Scientist: What surface does this antibody Fv cover on its target, the archaeal large ribosomal subunit protein uL23?

The target sequence: MIKKPITTEKAIRLIETENIIVFEVSLKDSKETIKKEVEKTFNVKVNGINTLTRENKKIAFVKLDRKHPAIDIATKLGMI

The starting binder: VH: QVQLQESGPGLVKPSETLSLTCTVSGFLLINYLHHWVRQAPGKGLEWLGVIDGFEDPSYNTPFTSRLTISVDTSKNQFSLKLSSVTAADTAVYYCARENDDDGSHWGQGTLVTVSS VL: EIVLTQSPDFQSVTPKEKVTITCRASQSVGSFLHWYQQKPDQSPKLLIKHATTLMSGIPSRFSGSGSGTDFTLTINSLEAEDAATYYCQQSKSSPYTFGQGTKLEIK

Predicted starting complex, target first:
Amino acid sequence: MIKKPITTEKAIRLIETENIIVFEVSLKDSKETIKKEVEKTFNVKVNGINTLTRENKKIAFVKLDRKHPAIDIATKLGMI
Amino acid sequence: QVQLQESGPGLVKPSETLSLTCTVSGFLLINYLHHWVRQAPGKGLEWLGVIDGFEDPSYNTPFTSRLTISVDTSKNQFSLKLSSVTAADTAVYYCARENDDDGSHWGQGTLVTVSS
Amino acid sequence: EIVLTQSPDFQSVTPKEKVTITCRASQSVGSFLHWYQQKPDQSPKLLIKHATTLMSGIPSRFSGSGSGTDFTLTINSLEAEDAATYYCQQSKSSPYTFGQGTKLEIK
Repeated sequence: MIKKPITTEKAIRLIETENIIVFEVSLKDSKETIKKEVEKTFNVKVNGINTLTRENKKIAFVKLDRKHPAIDIATKLGMI
Repeated sequence: QVQLQESGPGLVKPSETLSLTCTVSGFLLINYLHHWVRQAPGKGLEWLGVIDGFEDPSYNTPFTSRLTISVDTSKNQFSLKLSSVTAADTAVYYCARENDDDGSHWGQGTLVTVSS
Repeated sequence: EIVLTQSPDFQSVTPKEKVTITCRASQSVGSFLHWYQQKPDQSPKLLIKHATTLMSGIPSRFSGSGSGTDFTLTINSLEAEDAATYYCQQSKSSPYTFGQGTKLEIK
């Protein structure tokens, strides 16, 4: 389950430079679960997901298909 | 295949700064953790620190005053600087990167000797 | 700081025997415990991630078990190429720490 968007300066920069939006997710979430949740919630296509786990937190880097600008999701979420 | 390669001087004088660079073939990606680990001759592995794609480092406690880890994304490199070295800092230094998807990838290591 | 204590420090083993290496953490690391193999003059190689997940390309004779504070690496039928030093490592909390290592030799 997506817990919250990551809104640090570098995470916001990824939206513009890489079409990537960064979320904190549950430690138990698989890439497949995260992909389905993002695609359904925002009606977009996800091209790839990578995750990091650090200090008991899981961070998902969600790359959207270029037809779906990540800035549009960020605007809906109030990140900018 | 992703390859990591450590580079820097193999000999450093006591009290000076040890400076190493890890060059990553391919892309230096924000979605990895980048580590430095060392191994004194005949000894075990010692974790030095890590830096993430947000340039937020964590250092092993004994090194917090002398160690800096940094990233240069334009060169696909991350770096280690360890100040005020002594003979106890003689070791093979490894760079490594990892995330949940790819496991870990290590450089081949570089020996740094601290000697007059 | 989480201290990892491996047992044994050293073991000389006959080929085809079962080998068990243990790792005990000073406080719970959940499943954030990993196993590395290091052969002489080589960098460490990840064998098992998150206590039980065998990495791609690692022979099935290797397995990991445990959670919390007590973990085990098992080699079910030792081969000559398995002579190496084995380390456990935790990533639950900073600083990340390694066990002191277990050296396996072939008789």

Colleague: It covers a face of β-strands with neighbouring helices and loops, where hydrophobic side chains lie among mostly positive charges. All structures and mutation effects here come from computer predictions, not measurements. Numbering is sequential along each chain. H: and L: mark the binder's heavy and light chains, and unprefixed residues are the target's.

Scientist: Does combining H:F54Q, H:N99T, L:S91K and L:K92S impair binding?

Colleague: No, predicted binding is left intact, and the starting design remains the current lead. In CDR-H2, H:Gln54 trades the ring's contacts with Lys10, Ala11 and Phe61 for a hydrogen bond to Thr8. H:Thr99 settles against Leu52, while neither new light-chain residue holds a contact. Gains and losses may cancel.

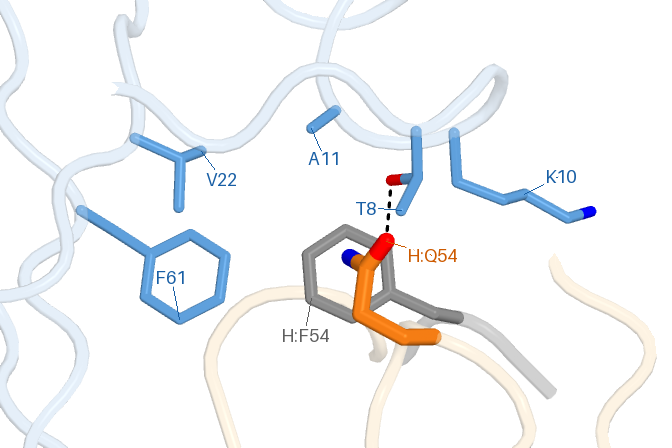
H:F54Q near Thr8, Lys10, Ala11 and Phe61, with the old side chain gray, the new one orange and target residues blue. Throughout, dashed lines are the polar contacts of just the one model drawn; some don't hold up in repeat predictions, and the text doesn't count them.

Scientist: Is H:Y32W worth making?

Colleague: Not for binding; no change is expected. Either ring at this CDR-H1 position only grazes Leu52, so the extra bulk apparently finds nothing to grip.

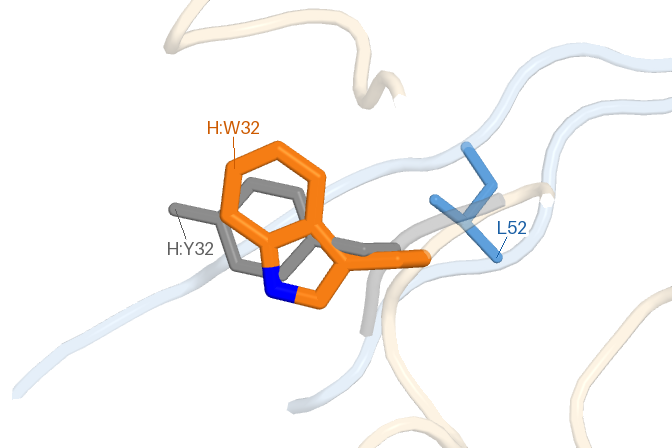
H:Y32W beside target Leu52.

Scientist: Does the H:D100R mutant bind more tightly or more loosely?

Colleague: Far more loosely, by prediction. H:Asp100 in CDR-H3 pairs its backbone with Thr51, lies against Leu52, and hydrogen-bonds to Thr51 and Thr53, including the latter's backbone. The mutant has no reliable placement, but a long, positive arginine is plausibly a poor substitute for a short hydrogen-bond acceptor.

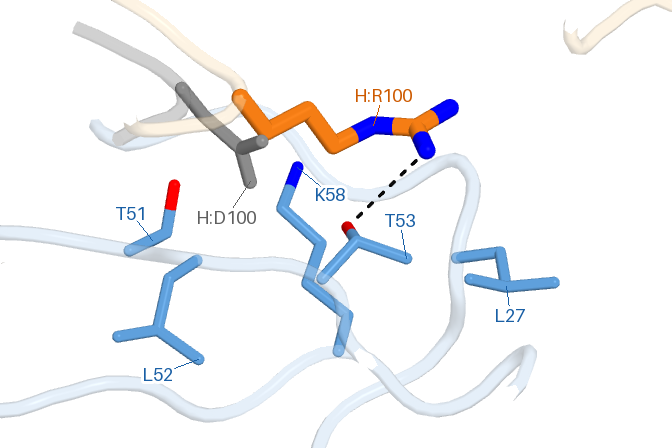
H:D100R with target Thr51, Leu52, Thr53 and Lys58.

Scientist: How do H:I30V, H:L33I, H:D100G and L:Y96F together affect the bound state?

Colleague: It is predicted to be greatly destabilised, with no dependable arrangement to inspect. Glycine removes the aspartate's hydrogen-bonding side chain, a likely cause. However, H:Ile30 normally touches Leu14 and Phe61, and H:Leu33 touches Leu52 and Arg54, so the blame may be shared.

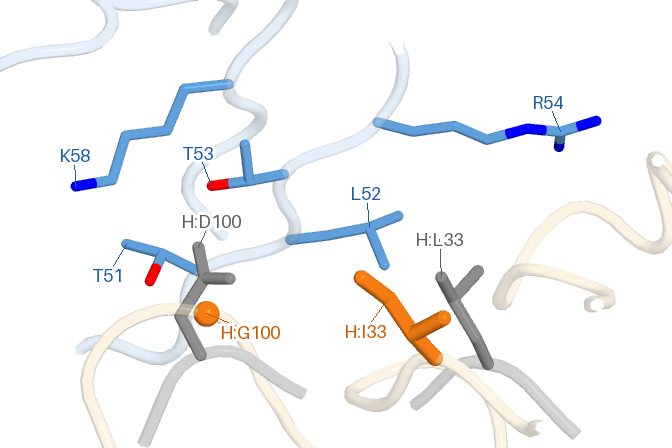
H:D100G and H:L33I with target Thr51, Leu52, Thr53 and Arg54.

Scientist: Would L:F32H bind better or worse than the current lead?

Colleague: Neither; the prediction is about the same. The CDR-L1 phenylalanine rests on Leu27 and Thr53, whereas histidine makes no lasting contact. That suggests this packing contributes little.

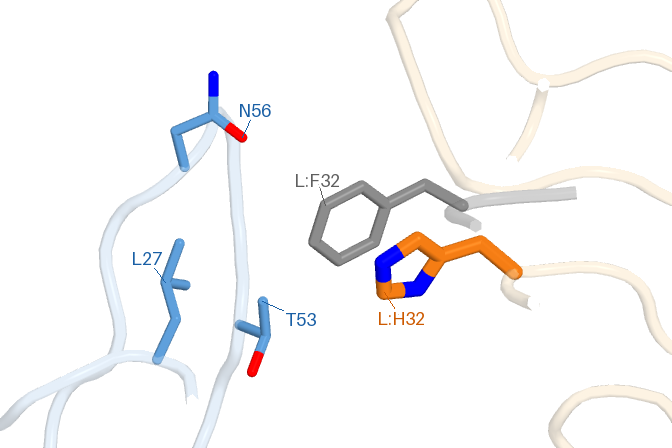
L:F32H near target Leu27, Thr53 and Asn56.

Scientist: What is your verdict on H:D52W, H:F54Y, H:D100Q and L:S94K?

Colleague: Very unfavourable; computed binding drops sharply. The mutant gives up both the H:Asp52 salt bridge to Arg54 and the carboxylate of H:Asp100. Losing two acids against a basic surface could explain it, though no trustworthy complex emerges to show how.

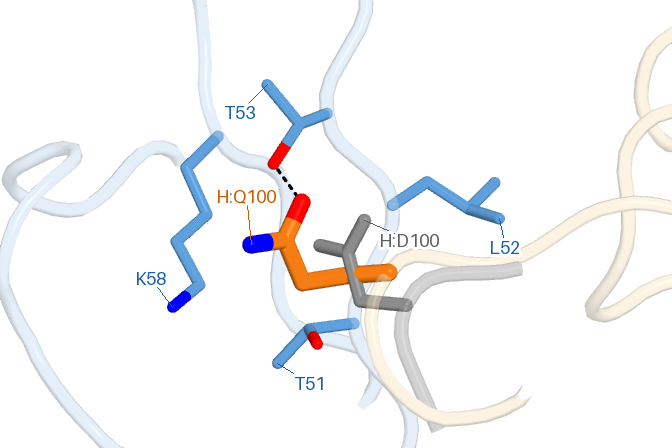
H:D100Q with target Thr51, Leu52, Thr53 and Lys58.

Scientist: Does H:N31F impair binding?

Colleague: No, it improves predicted binding, and this mutant becomes the current lead. The CDR-H1 asparagine hydrogen-bonds to Asn50 and touches Phe61. Phenylalanine gives up that bond but lies against both residues and also reaches Ile20. Covering more of this hydrophobic strand surface seems to outweigh the loss.

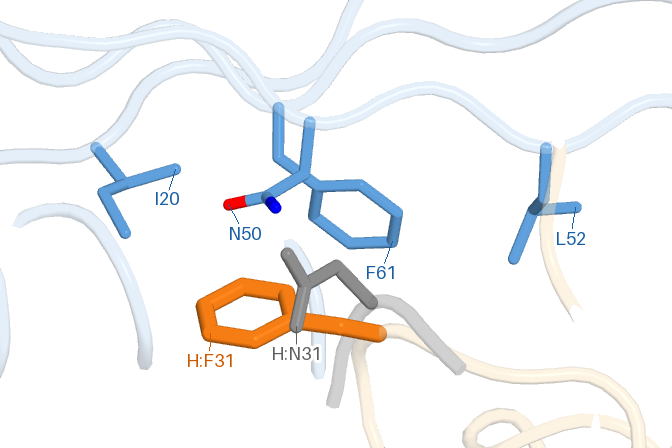
H:N31F among target Ile20, Asn50, Leu52 and Phe61.

Scientist: Is it worth adding H:I30V, H:E55D, H:D100R and L:Y96F to that?

Colleague: Probably not; binding is predicted to fall steeply. H:Val30 still meets Leu14, and H:Asp55 keeps the salt bridge to Lys10. H:Arg100, however, merely leans on Thr53, with the aspartate's hydrogen bonds gone. Given its effect alone, it is the main suspect.

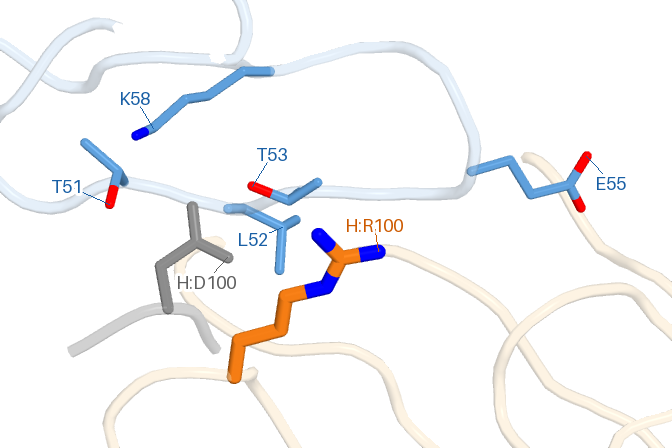
H:D100R near target Thr51, Thr53, Glu55 and Lys58.

Scientist: With H:L29S, H:H34L, H:E98D and L:K92Y, is binding tighter or looser?

Colleague: Looser, in the prediction. None of those heavy-chain positions steadily touches the target before or after. In CDR-L3, L:Tyr92 stays against Asn56, now hydrogen-bonding backbone to backbone. The contacts don't explain the decline.

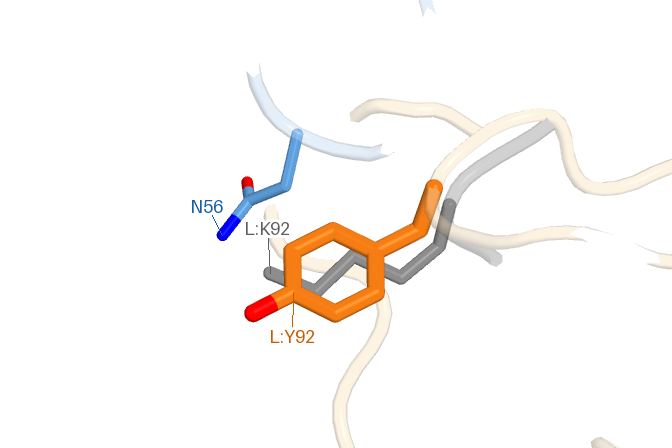
L:K92Y beside target Asn56.

Scientist: How would you characterise the impact of H:F31S, H:E55D, H:D100F and L:K92T?

Colleague: The modelled bound state is strongly destabilised, and the binder sits differently. H:Phe100 lies on the patch around Ile20, Asn50 and Phe61 that H:Phe31 covers in the current lead. H:Ser31 moves to Glu18, and H:Asp55 loses Lys10. The new hydrophobic contacts apparently cannot replace the original arrangement.

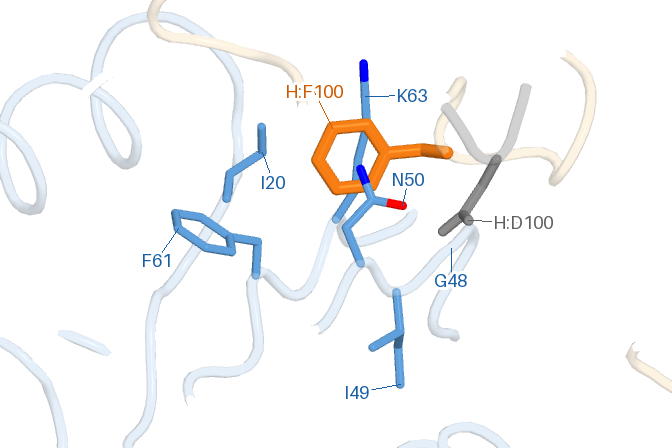
H:D100F near target Ile20, Asn50, Phe61 and Lys63, with the old binder laid onto the new pose.

Scientist: How would a mutant carrying H:I30W, H:D52Y, H:F54E and H:D100Y compare with the current lead?

Colleague: It is predicted to bind much worse, and no convincing docking emerges. Tyrosines replace the acids that hold Arg54 and the Thr51 strand, while glutamate replaces a ring facing Ala11 and Phe61. Any of these could hurt, as could the bulky tryptophan.

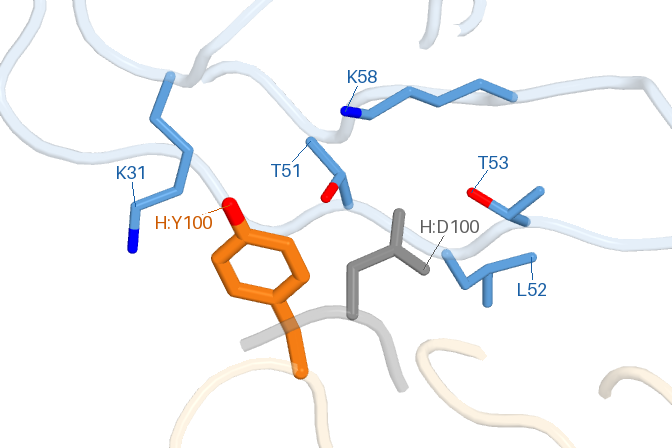
H:D100Y near target Lys31, Thr51, Thr53 and Lys58, with the mutant laid onto the earlier design's pose.

Scientist: What verdict would you give H:F54V?

Colleague: Favourable; predicted binding goes up, and it joins H:N31F in the current lead. Valine keeps Ala11 and Phe61, exchanges Lys10 for Ile6 and Val22, and adds a backbone hydrogen bond with Thr8. Elsewhere, salt bridges form from H:Glu55 to Lys57 and from H:Asp100 to Lys58, although some other contacts lapse. A compact hydrophobic side chain probably lets CDR-H2 seat more snugly.

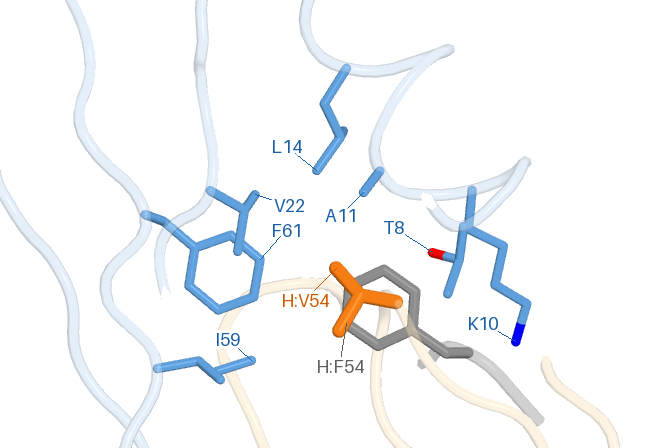
H:F54V among target Thr8, Ala11, Val22 and Phe61.

Scientist: Does L:K92Y on its own impair binding?

Colleague: No, binding is expected to hold, and the current lead stays. Lysine and tyrosine both rest against Asn56. This hints that the earlier loss involved the accompanying heavy-chain mutations, though the background now differs.

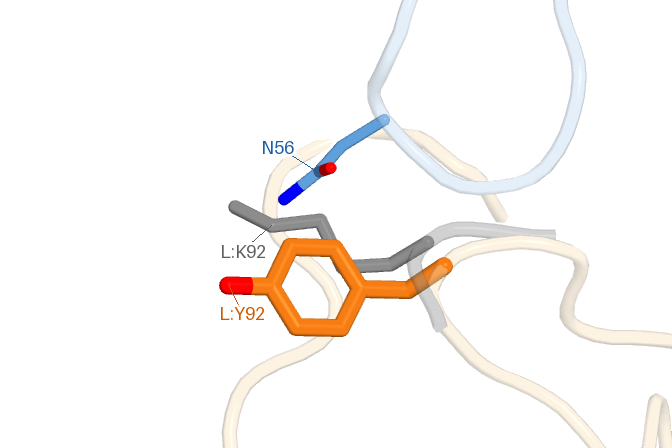
L:K92Y next to target Asn56.

Scientist: And H:D100Y alone, is that worthwhile?

Colleague: Probably not; a large fall in binding is predicted. Tyrosine touches Thr53 but loses the strand hydrogen bonds and the Lys58 salt bridge, and neighbouring H:Asp101 loses its bridge to Lys31. The site seems to need aspartate's small size and charge.

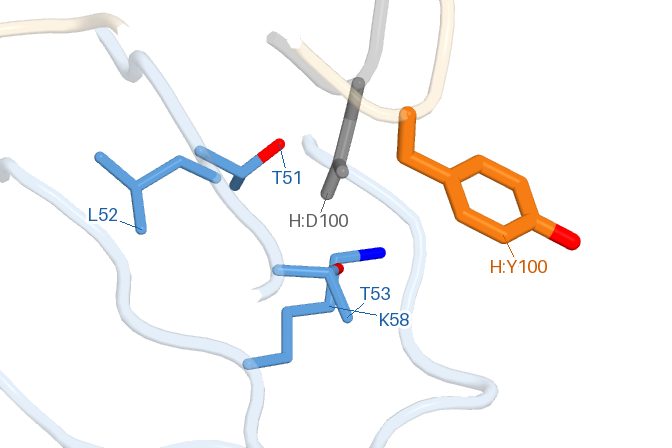
H:D100Y with target Thr51, Leu52, Thr53 and Lys58.

Scientist: Does H:I30T tighten or loosen binding?

Colleague: Neither; it is modelled to bind about as well, so isoleucine stays. Threonine keeps the Leu14 contact and also reaches Phe61. Both side chains are β-branched, which may be enough here.

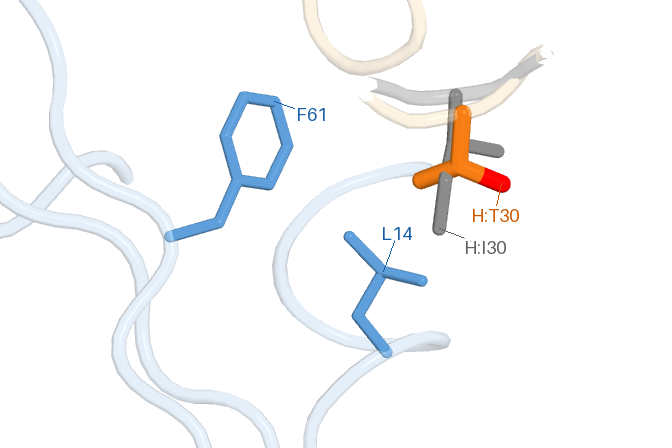
H:I30T beside target Leu14 and Phe61.

Scientist: What does H:E55D do to the bound state?

Colleague: Its predicted stability is unaltered, and glutamate stays. The shorter acid swaps the Lys57 salt bridge for a backbone hydrogen bond with Lys10, apparently an even trade.

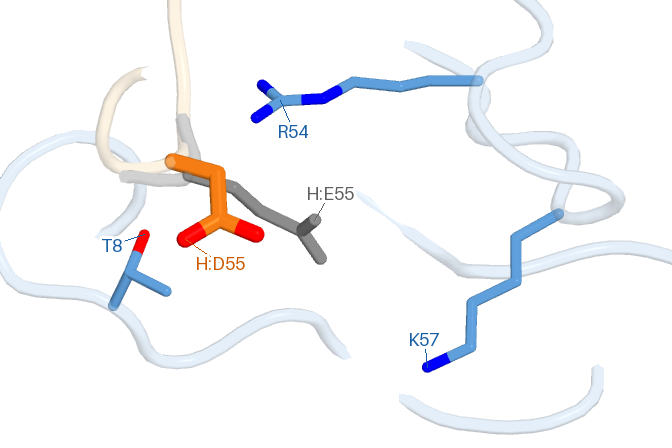
H:E55D near target Thr8, Arg54 and Lys57.

Scientist: Would H:P57Y bind better or worse than the current lead?

Colleague: Worse, by prediction. Both residues only brush Arg54, but contacts shift along CDR-H2. H:Asp52 loses its Arg54 salt bridge and its bond with Lys10, and H:Val54 leaves Val22. New bridges from H:Glu55 to Lys10 and H:Asp56 to Arg54 seem not to compensate. The bulky tyrosine may disturb how the loop sits.

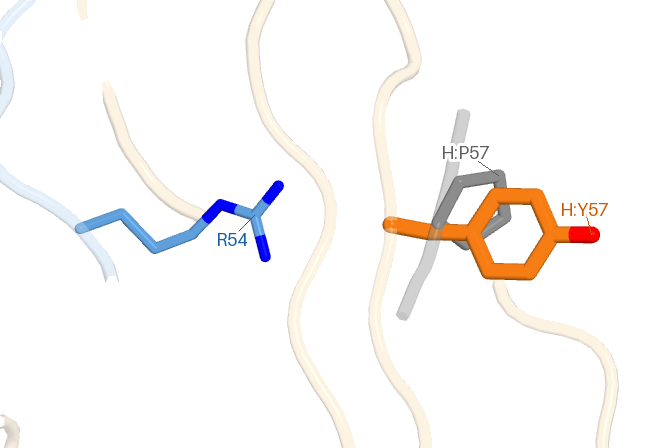
H:P57Y beside target Arg54.

Scientist: Your verdict on H:L28R, H:H34L, H:D56W and H:P57T?

Colleague: Favourable; computed binding rises, and all four enter the current lead. H:Arg28 forms a salt bridge to Glu18 where leucine has no stable contact, though it also approaches the like-charged Lys63. H:Trp56 replaces a backbone hydrogen bond to Arg54 with broad contact across Arg54 and Glu55. H:Leu34 and H:Thr57 make no persistent contact, and H:Ile30 lets go of Leu14. Arginine and tryptophan are plausible contributors, but no mutant isolates either.

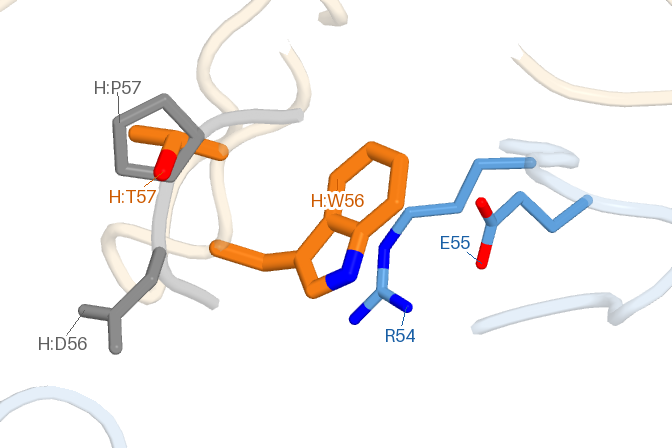
H:D56W and H:P57T with target Arg54 and Glu55.

Scientist: Which design is best overall?

Colleague: That one, which is predicted to bind far better than the start. It carries H:L28R, H:N31F, H:H34L, H:F54V, H:D56W and H:P57T, with the light chain unchanged.

Its sequence: VH: QVQLQESGPGLVKPSETLSLTCTVSGFRLIFYLLHWVRQAPGKGLEWLGVIDGVEWTSYNTPFTSRLTISVDTSKNQFSLKLSSVTAADTAVYYCARENDDDGSHWGQGTLVTVSS VL: EIVLTQSPDFQSVTPKEKVTITCRASQSVGSFLHWYQQKPDQSPKLLIKHATTLMSGIPSRFSGSGSGTDFTLTINSLEAEDAATYYCQQSKSSPYTFGQGTKLEIK

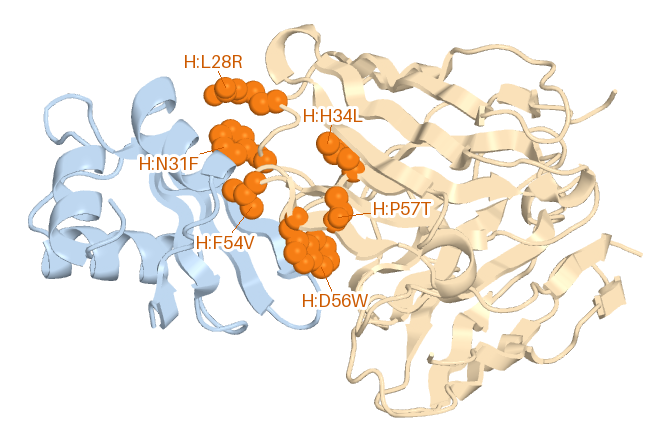
The final complex, with the target pale blue, the binder pale orange and side chains that differ from the start as orange spheres.

Scientist: So what does this target want from a binder?

Colleague: Above all, the predictions favour H:Asp100, a short acid that hydrogen-bonds along the Thr51 to Thr53 strand and pairs with Lys58. The best design also keeps H:Asp52 opposite Arg54 and H:Asp101 opposite Lys31. Around Phe61, the predictions favour hydrophobic side chains sized to their sites: aromatic H:Phe31 towards Ile20, and compact H:Val54 towards Ala11 and Val22. H:Arg28 near Glu18 and H:Trp56 over Arg54 look useful, but have support only as part of a group.

Avoid replacing H:Asp100, since every mutant that does so has much weaker predicted binding, and avoid tyrosine in place of H:Pro57. The single mutations at H:Ile30, H:Tyr32, H:Glu55, L:Phe32 and L:Lys92 suggest some freedom at those positions, with no expected gain.